# Designing a minibinder against a Tle1-like phospholipase effector

The target is a protein from Rhodobacterales containing the catalytic domain of a Tle1-like type VI secretion phospholipase effector. The binding site is mostly helical, joining a stretch near the N-terminus with another from the middle of the chain.

Target sequence: MTRDNDTEGLWGKLVARLKSTLRFPRRTELPPPPLREPKSHIVIIDGTQSRLHEGEETNAGLLYKLLQETHDPRRSTLWYHPGIQGHGFRNWVTIASGWGINQLIFDGYAQLAAQYQPGDRIYLFGYSRGAYAVRSIAGMIGRVGLVRQTNVTKANLRFAFRLYESQSTAQARAAFKSIHCHGDTPIEMIGVWDTVKALGIQYPLLTYLAPMATEFHNTSIGGSVKAGYHALALDEDRRAYAPVMWDTEDGWSGHLEQVWFRGAHGDVGGHVFRYPSARPLANIPLVWMCDKAEDHGLTLPEGWKSRFPTDRNAPAMGAKAGIGKFFLLRAPRVLGQKPGEAMHISTGSSRPLSTYSEAATASGV

Starting binder, a helical design of 81 residues: MSSVSSSLLDRIASDLREYVRSNDESALRRAFERSIDMSDDDMDDLLEYVVDNFGDSSDFREMMRALINVFNLREIYRELR

Here is the predicted structure of the unmutated complex.
Amino acid sequence: MTRDNDTEGLWGKLVARLKSTLRFPRRTELPPPPLREPKSHIVIIDGTQSRLHEGEETNAGLLYKLLQETHDPRRSTLWYHPGIQGHGFRNWVTIASGWGINQLIFDGYAQLAAQYQPGDRIYLFGYSRGAYAVRSIAGMIGRVGLVRQTNVTKANLRFAFRLYESQSTAQARAAFKSIHCHGDTPIEMIGVWDTVKALGIQYPLLTYLAPMATEFHNTSIGGSVKAGYHALALDEDRRAYAPVMWDTEDGWSGHLEQVWFRGAHGDVGGHVFRYPSARPLANIPLVWMCDKAEDHGLTLPEGWKSRFPTDRNAPAMGAKAGIGKFFLLRAPRVLGQKPGEAMHISTGSSRPLSTYSEAATASGV
Amino acid sequence: MSSVSSSLLDRIASDLREYVRSNDESALRRAFERSIDMSDDDMDDLLEYVVDNFGDSSDFREMMRALINVFNLREIYRELR
């Protein structure tokens, strides 16, 4: 059969290509120092249906635009995803099934894997479901590792994602890491606005019919993450928007702040374009996060803060604006149960000093 | 469901283990050839099968390397078609 000769030649080509495209560390050799100056890699994943049109930006979108103004491709990579987009039945099914969030996690991880070299710094930002996605990217890097640039293939990225998604053993993850990943991949910071698990959809009844299919290991912060900052919506009471707060992994020595701001989900995330009077309120958690980004070494344009006037007394859009009024199941969010919690001073609250003291002690590092 | 796939998954895993133990490229080739018509979901099942059934084996790290090679061979094959 002529197929046997063709398959022998094809097999030879496949093996040759495999050997030429993959390099495996078989020795205890450390990778050489990078030949270039270290870069900062910034990944920003926005909430569902987010837009970058002037006046319509979320806080994550505004941070992205500020970073674009100072972007130098010799010193950083900047990757922005506007969240799940589109209309119609296919988009609706994607949102309900959670497939869209898996793709966001995969794409963000792949972007980092393609660009990262030892010594580089990683910055992750997200809003709403995008916050959940970047926390999952961090979880994937921490639990599995980050695939080395020279080893990036679709198959290797899928392998890494499968190991993260499954109930894999530490041995399985260590094996993959030793074969294909960097030895150490510190994350300089994770900055998120109001993390939610399965929502970005605006259809209240569908929230109860379409739970997220996959739960990721992203509720704890730990490993080589140096700092986490979570801006939380104090006045959000829709049960479908329950916050995904951080716990800390045992033995983690990094810095965590989980800070409550006045307003509902969209007020804290800055998704307020239909309610422009709320923008000065939304600017408070924006300015707070941008300050953290600068503290961690990101360069923002000179004078950027004056562009975002804050007003703690500005009206909130709230949890009942627009379609929000059709969310019938409501409960106040519960405060004081997670590490690093504090009330932002702009709330004017004199609420539990012990909780604030613990958060102030954590923020002192 | 995966009951029929379980038998195929076991054959592929056996080929991978043979490859690891003998360094016989024909075992890797058989593992790849058995996998050609498998879907991406089927390949995820194979990964889970190897982890579940060989995770405590002394061969496990090299079986994972061999499995990763099969994933990459499939990707290269698709690119050449």
């Amino acid at each position: 059969m002529t197929r046997d000769n063709d398959t022998e030649g094809l097999w030879g080509k496949l093996v040759a290509r495999l050997k030429s495209t993959l390099r495996f560390p078989r020795r205890t050799e450390l990778p050489p120092p990078p030949l270039r100056e270290p870069k900062s890699h910034i990944v920003i994943i926005d909430g569902t249906q987010s837009r970058l049109h002037e006046g319509e930006e979320t806080n994550a979108g505004l941070l992205y635009k500020l970073l674009q103004e100072t972007h130098d491709p010799r010193r950083s990579t900047l990757w922005y995803h506007p969240g799940i987009q589109g209309h119609g039945f296919r988009n609706w099914v994607t949102i309900a099934s959670g497939w869209g969030i898996n793709q966001l996690i995969f794409d963000g991880y792949a972007q980092l894997a393609a660009q990262y070299q030892p010594g580089d710094r990683i910055y992750l930002f997200g809003y709403s479901r995008g916050a959940y996605a970047v926390r999952s990217i961090a979880g994937m890097i921490g639990r599995v590792g980050l695939v080395r640039q020279t080893n990036v293939t679709k198959a290797n990225l899928r392998f890494a994602f499968r190991l993260y998604e499954s109930q894999s053993t530490a041995q399985a993850r260590a094996a993959f890491k030793s074969i294909h990943c960097h030895g150490d991949t510190p994350i300089e910071m994770i900055g998120v606005w109001d993390t939610v698990k399965a929502l970005g959809i605006q259809y209240p009844l569908l929230t109860y019919l379409a739970p997220m299919a996959t739960e990721f290991h992203n509720t704890s912060i730990g490993g080589s993450v140096k700092a986490g900052y979570h801006a939380l919506a104090l006045d959000e009471d829709r049960r479908a928007y329950a916050p995904v707060m951080w716990d800390t992994e045992d033995g983690w020595s990094g810095h965590l702040e989980q800070v409550w701001f006045r307003g509902a989900h969209g007020d804290v995330g800055g998704h307020v374009f239909r309610y422009p009077s709320a923008r000065p309120l939304a600017n408070i958690p924006l300015v707070w996060m941008c300050d953290k980004a600068e503290d961690h070494g990101l360069t923002l344009p000179e004078g950027w803060k004056s562009r975002f006037p804050t007003d703690r007394n500005a009206p909130a859009m709230g949890a009942k604006a627009g379609i929000g009024k059709f969310f019938l199941l409501r409960a106040p969010r519960v405060l004081g149960q997670k590490p690093g919690e504090a009330m932002h001073i702009s709330t004017g609250s004199s609420r539990p000093l012990s909780t604030y003291s613990e958060a102030a002690t954590a923020s002192g590092v | 469901m995966s009951s029929v796939s379980s038998s195929l998954l076991d054959r592929i895993a056996s080929d991978l283990r043979e490859y690891v133990r003998s360094n016989d490229e024909s075992a890797l080739r058989r593992a790849f050839e058995r996998s050609i018509d498998m879907s991406d979901d089927d390949m995820d099942d194979l990964l889970e099968y190897v982890v579940d059934n060989f995770g405590d084996s002394s061969d496990f790290r090299e079986m994972m390397r061999a499995l990763i090679n099969v994933f990459n061979l499939r990707e290269i094959y698709r690119e050449l078609r």

All structures and binding effects here come from computation, and none is an experimental measurement. Each candidate is built on the running best and compared with it. Mutated residues always belong to the binder.

## The binder's helical face

Arg61, on helix 4, hydrogen-bonds to target Ser178 and rests against Ile179. What happens on mutating Arg61 to Tyr?

Predicted affinity is much lower, and the starting design stays. The candidate has no reliable placement on the target. A rigid ring may be unable to reproduce arginine's flexible reach toward the serine.

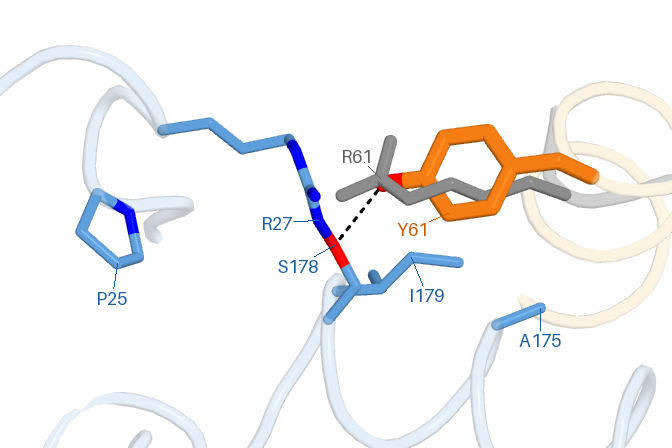
Arg61 to Tyr near target Ser178 and Ile179, with the old side chain gray, the new one orange and target residues blue. Only one of the repeated predictions is pictured each time, with dashes for its possible hydrogen bonds; some don't hold up in repeat predictions, and the text doesn't count them.

Leu47, on helix 3, lies against target Phe159 and Arg162, while Ile76, on helix 4, meets target Leu14, Arg17 and Leu18. How does Leu47 to Glu fare together with Ile76 to Leu?

The pair gives far lower predicted affinity and an uncertain binding position, so it is dropped. Placing a charge against a phenylalanine is a plausible cost, but the two mutations cannot be judged separately.

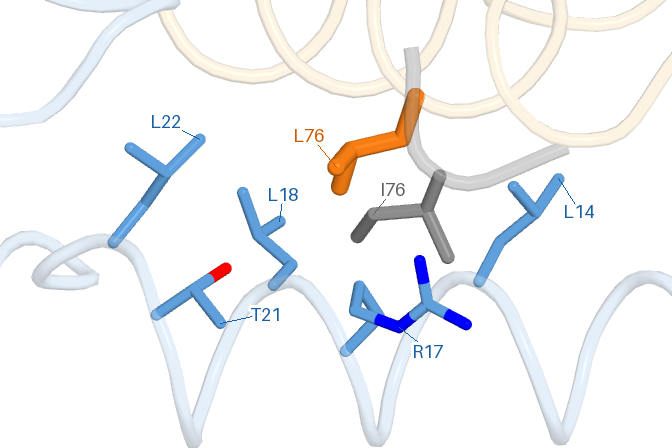
Ile76 to Leu, with target Leu14, Arg17, Leu18 and Thr21.

Phe32, on helix 2, nestles against target Trp11 and Leu14. What does Phe32 to Tyr do?

Again predicted affinity is much lower, and the starting design remains the running best. No trustworthy complex emerges. The added hydroxyl may be poorly accommodated in this nonpolar patch.

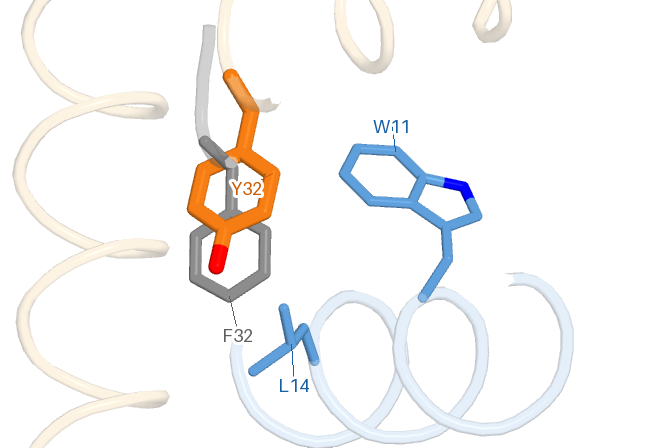
Phe32 to Tyr beside target Trp11 and Leu14.

## Around target Phe159

Asp44, on helix 3, touches target Arg162. Ile68, on helix 4, sits among target Phe159, Phe176 and His180. What follows from Asp44 to Asn combined with Ile68 to Thr?

Predicted affinity is much higher, and this candidate becomes the running best. Asn44 keeps its contact with target Arg162 and adds a hydrogen bond to it. Thr68 retains isoleucine's neighbours and hydrogen-bonds to target His180. Threonine is branched like isoleucine but carries a hydroxyl, which probably suits a pocket that is both aromatic and polar. Either mutation, or both, could account for the gain.

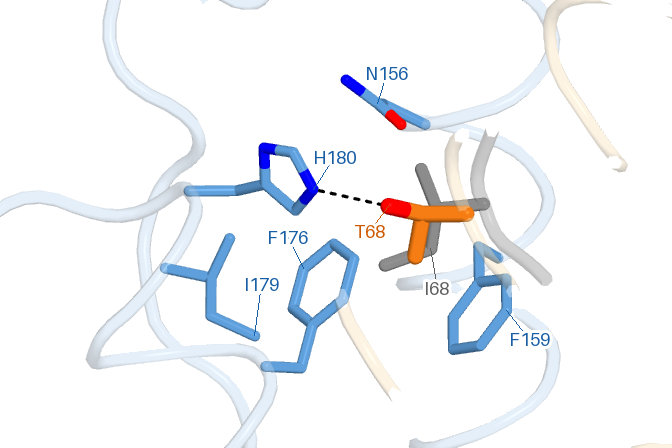
Ile68 to Thr among target Phe159, Phe176 and His180.

Phe71, on helix 4, also leans on target Phe159. What is the effect of Phe71 to Tyr?

This candidate has lower predicted affinity and is set aside. Tyr71 still meets target Phe159, and binder Glu75 gains a salt bridge to target Lys154. These contacts do not explain the loss, though the hydroxyl finds no hydrogen-bond partner on the target.

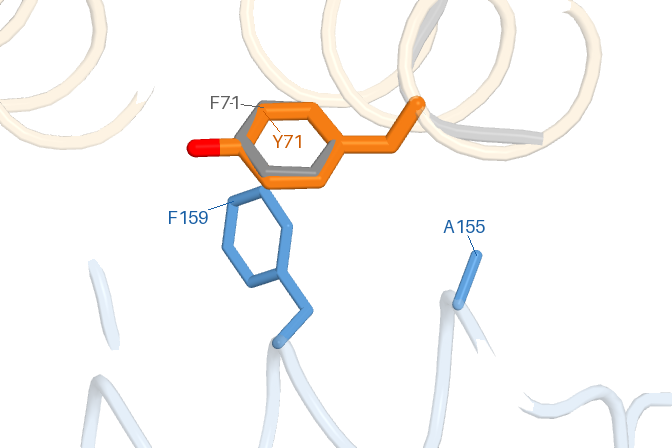
Phe71 to Tyr next to target Ala155 and Phe159.

## The loop beside target Gln171

Gly55, in the loop between helices 3 and 4, makes a backbone hydrogen bond with target Gln171. How does the design respond to Gly55 to Tyr?

Predicted affinity ends up far lower, so glycine stays. Tyr55 preserves the hydrogen bond and lays its side chain against target Gln171, while binder Glu75 loses touch with target Lys154. Glycine can adopt backbone angles that strain other residues, and this turn may need that freedom.

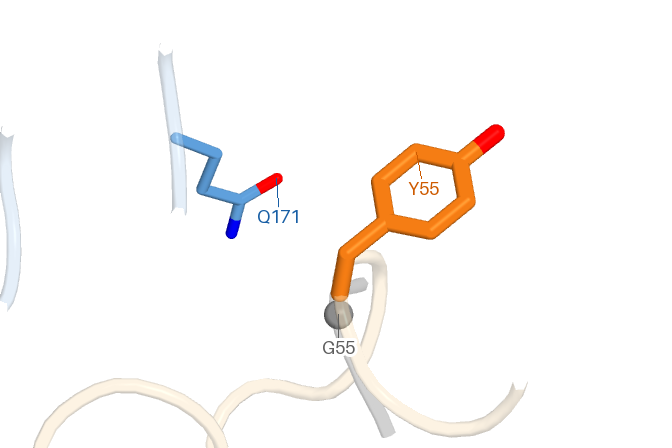
Gly55 to Tyr beside target Gln171.

## Target Phe159 and its neighbours

Thr68 fits against target Phe159, Phe176 and His180, hydrogen-bonding to the histidine. What happens with Thr68 to Tyr?

Much lower predicted affinity rules this candidate out, and its position on the target is unresolved. Tyrosine also offers a hydroxyl, but on a large ring that probably overfills a space suited to threonine or isoleucine.

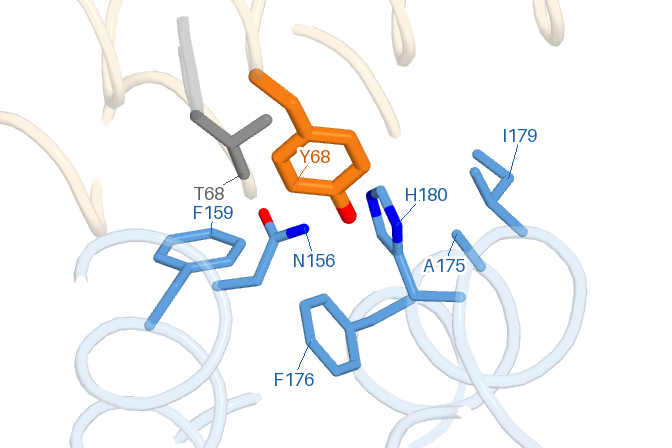
Thr68 to Tyr among target Phe159, Phe176, Ile179 and His180.

In the running best, Leu47 contacts target Phe159. What does Leu47 to Ala do on its own?

Predicted affinity is far lower, no dependable binding mode appears, and leucine is retained. Alanine is probably too short to cover the ring. Together with the earlier glutamate candidate, this suggests the position needs nonpolar bulk.

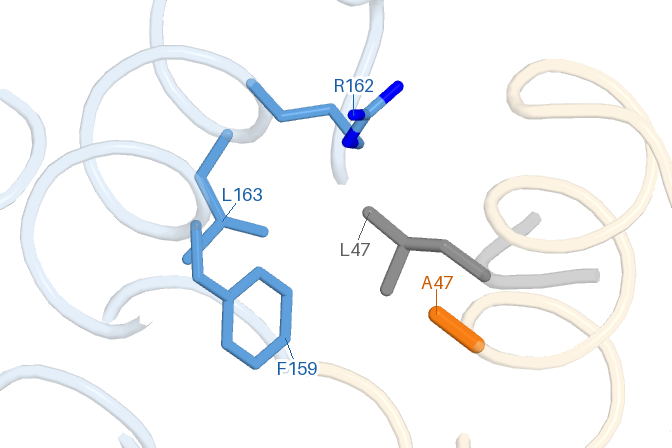
Leu47 to Ala near target Phe159, Arg162 and Leu163.

## The target's N-terminal helix

Ile76 lies across target Leu14, Arg17 and Leu18. What comes of Ile76 to Trp?

With much higher predicted affinity, this candidate becomes the running best, carrying Asn44 and Thr68 forward. Trp76 keeps target Arg17 and Leu18 and trades Leu14 for Thr21. Elsewhere, binder Leu28 reaches target Trp11, binder Glu75 forms a salt bridge with target Lys154, and binder Asn72 leaves target Leu18. The broad indole ring likely covers more of the helix, including the arginine's nonpolar stem, than isoleucine or leucine can.

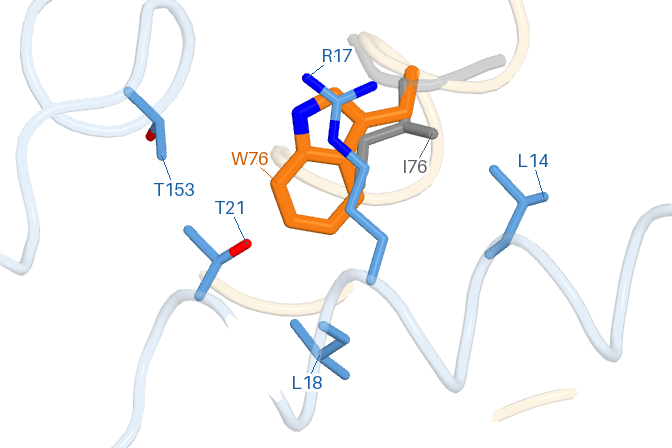
Ile76 to Trp along target Leu14, Arg17, Leu18 and Thr21.

Arg29, on helix 2, touches target Glu8 and Trp11 and forms a salt bridge with the glutamate. How does Arg29 to Trp fare?

Here predicted affinity is much lower, and the running best stands. The candidate cannot be placed with confidence. Tryptophan has no positive charge to pair with target Glu8, and its bulk may also crowd the helix.

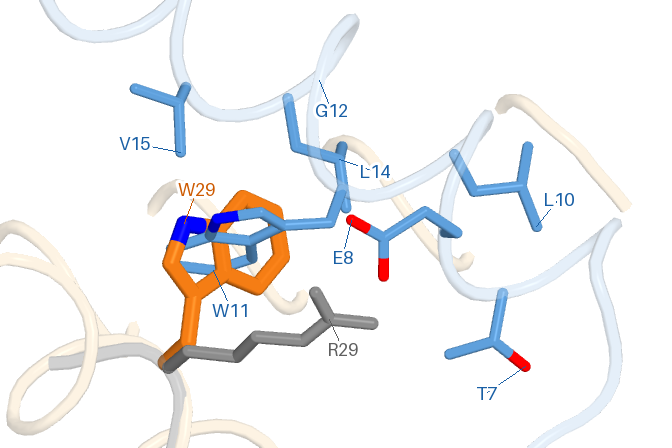
Arg29 to Trp near target Glu8 and Trp11, with the two designs superimposed.

## Across both target segments

Phe32 rests on target Trp11 and Leu14, and Asn44 touches and hydrogen-bonds to target Arg162. What results from Phe32 to Tyr with Asn44 to Gln?

The combination is discarded, with far lower predicted affinity. Both new residues keep their predecessors' contacts, and binder Glu25 gains a salt bridge to target Lys19, so the contacts offer no explanation. Tyr32 is a suspect because it fared poorly alone, but the longer glutamine may contribute.

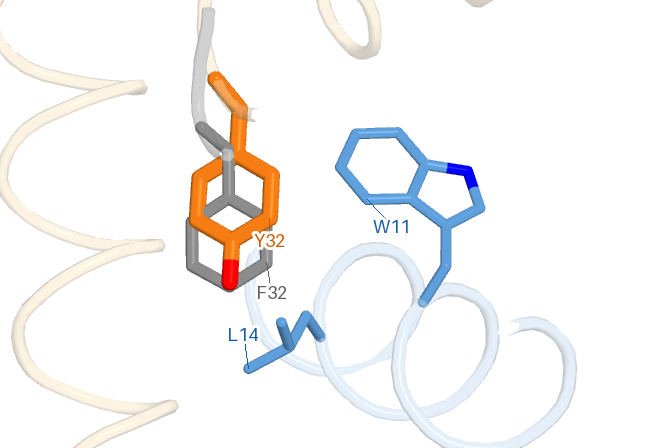
Phe32 to Tyr against target Trp11 and Leu14.

Asn72, on helix 4, hydrogen-bonds to target Thr153 and Asn156 and touches Ala155. What happens with Asn72 to Arg?

Predicted affinity is much lower, so asparagine stays. The binder shifts, and Arg72 only grazes target Thr21. Binder Asn44 leaves target Arg162 to hydrogen-bond with Asn156 and His180. Binder Val51 loses target Thr169, while binder Glu25 pairs with target Lys19. Arginine is probably too long for the polar niche that the short amide occupies.

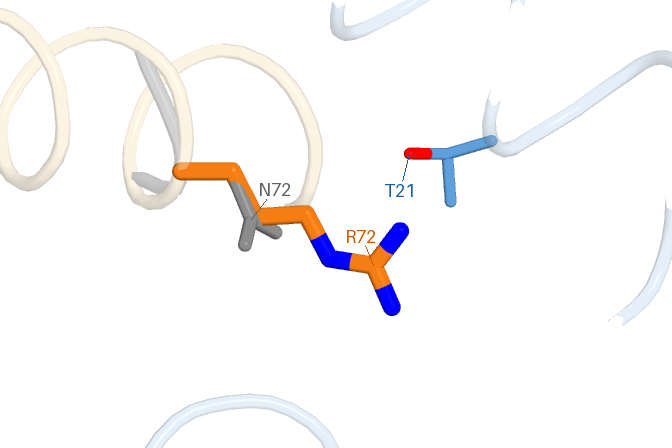
Asn72 to Arg near target Thr21, with the two binders superimposed.

Asn44 hydrogen-bonds to target Arg162, and Leu73, on helix 4, contacts target Trp11 and Leu14. What is the effect of Asn44 to Val plus Leu73 to Met?

Predicted affinity is lower, and neither mutation is kept. Met73 holds the same contacts, whereas Val44 gives up target Arg162 for Phe159 and Leu163. Binder Asp40 and Asp41 now meet that arginine, the latter through a salt bridge. Binder Val51 loses target Thr169, and binder Phe60 loses target Gln171 and Ala172. These losses and the missing hydrogen bond may outweigh the new contacts, though neither mutation can be blamed alone.

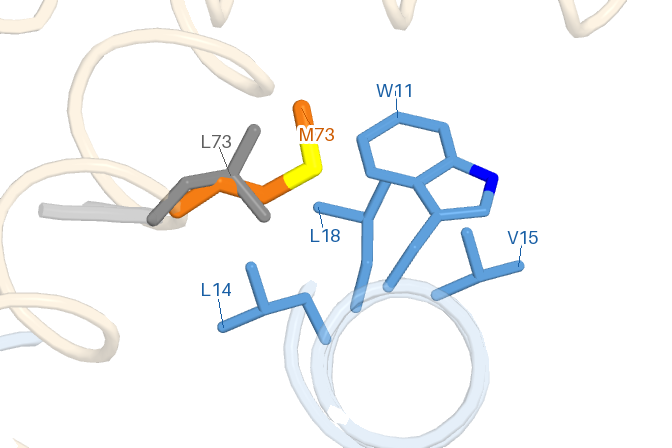
Leu73 to Met beside target Trp11, Leu14, Val15 and Leu18.

## What this target wants

The best design overall carries Asp44 to Asn, Ile68 to Thr and Ile76 to Trp. Its interface is confidently modelled, and its predicted affinity is much higher than the starting design's.

Final binder: MSSVSSSLLDRIASDLREYVRSNDESALRRAFERSIDMSDDDMNDLLEYVVDNFGDSSDFREMMRALTNVFNLREWYRELR

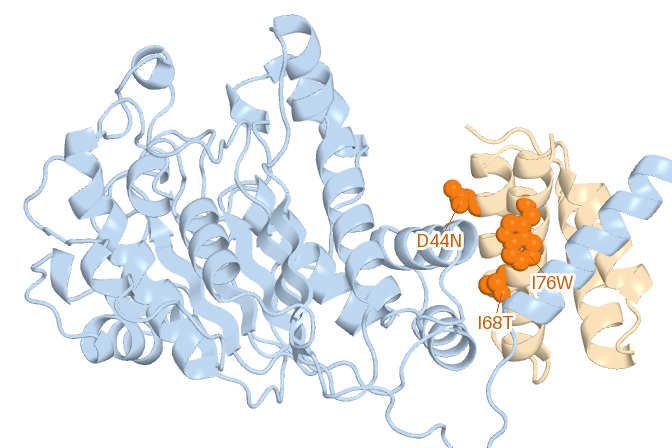
The final complex, with the target pale blue, the binder pale orange and the side chains that differ from the start as orange spheres.

Along the target's N-terminal helix, the predictions favor nonpolar cover: binder Phe32 and Leu73 on target Trp11 and Leu14, and a broad ring at binder position 76 over target Arg17, Leu18 and Thr21. Around target Phe159, they favor binder Leu47 and Phe71.

They also favor compact polar side chains within the interface: binder Asn72 by target Thr153 and Asn156, and binder Asn44 and Thr68, supported only as a pair, by target Arg162 and His180. Binder Arg29 supplies a charge for target Glu8, Arg61 reaches target Ser178, and Gly55 suits the loop.

The predictions argue against adding hydroxyls to binder Phe32 or Phe71, shrinking Leu47, putting large side chains at 55, 68 or 72, and replacing Arg29 or Arg61 with aromatic rings.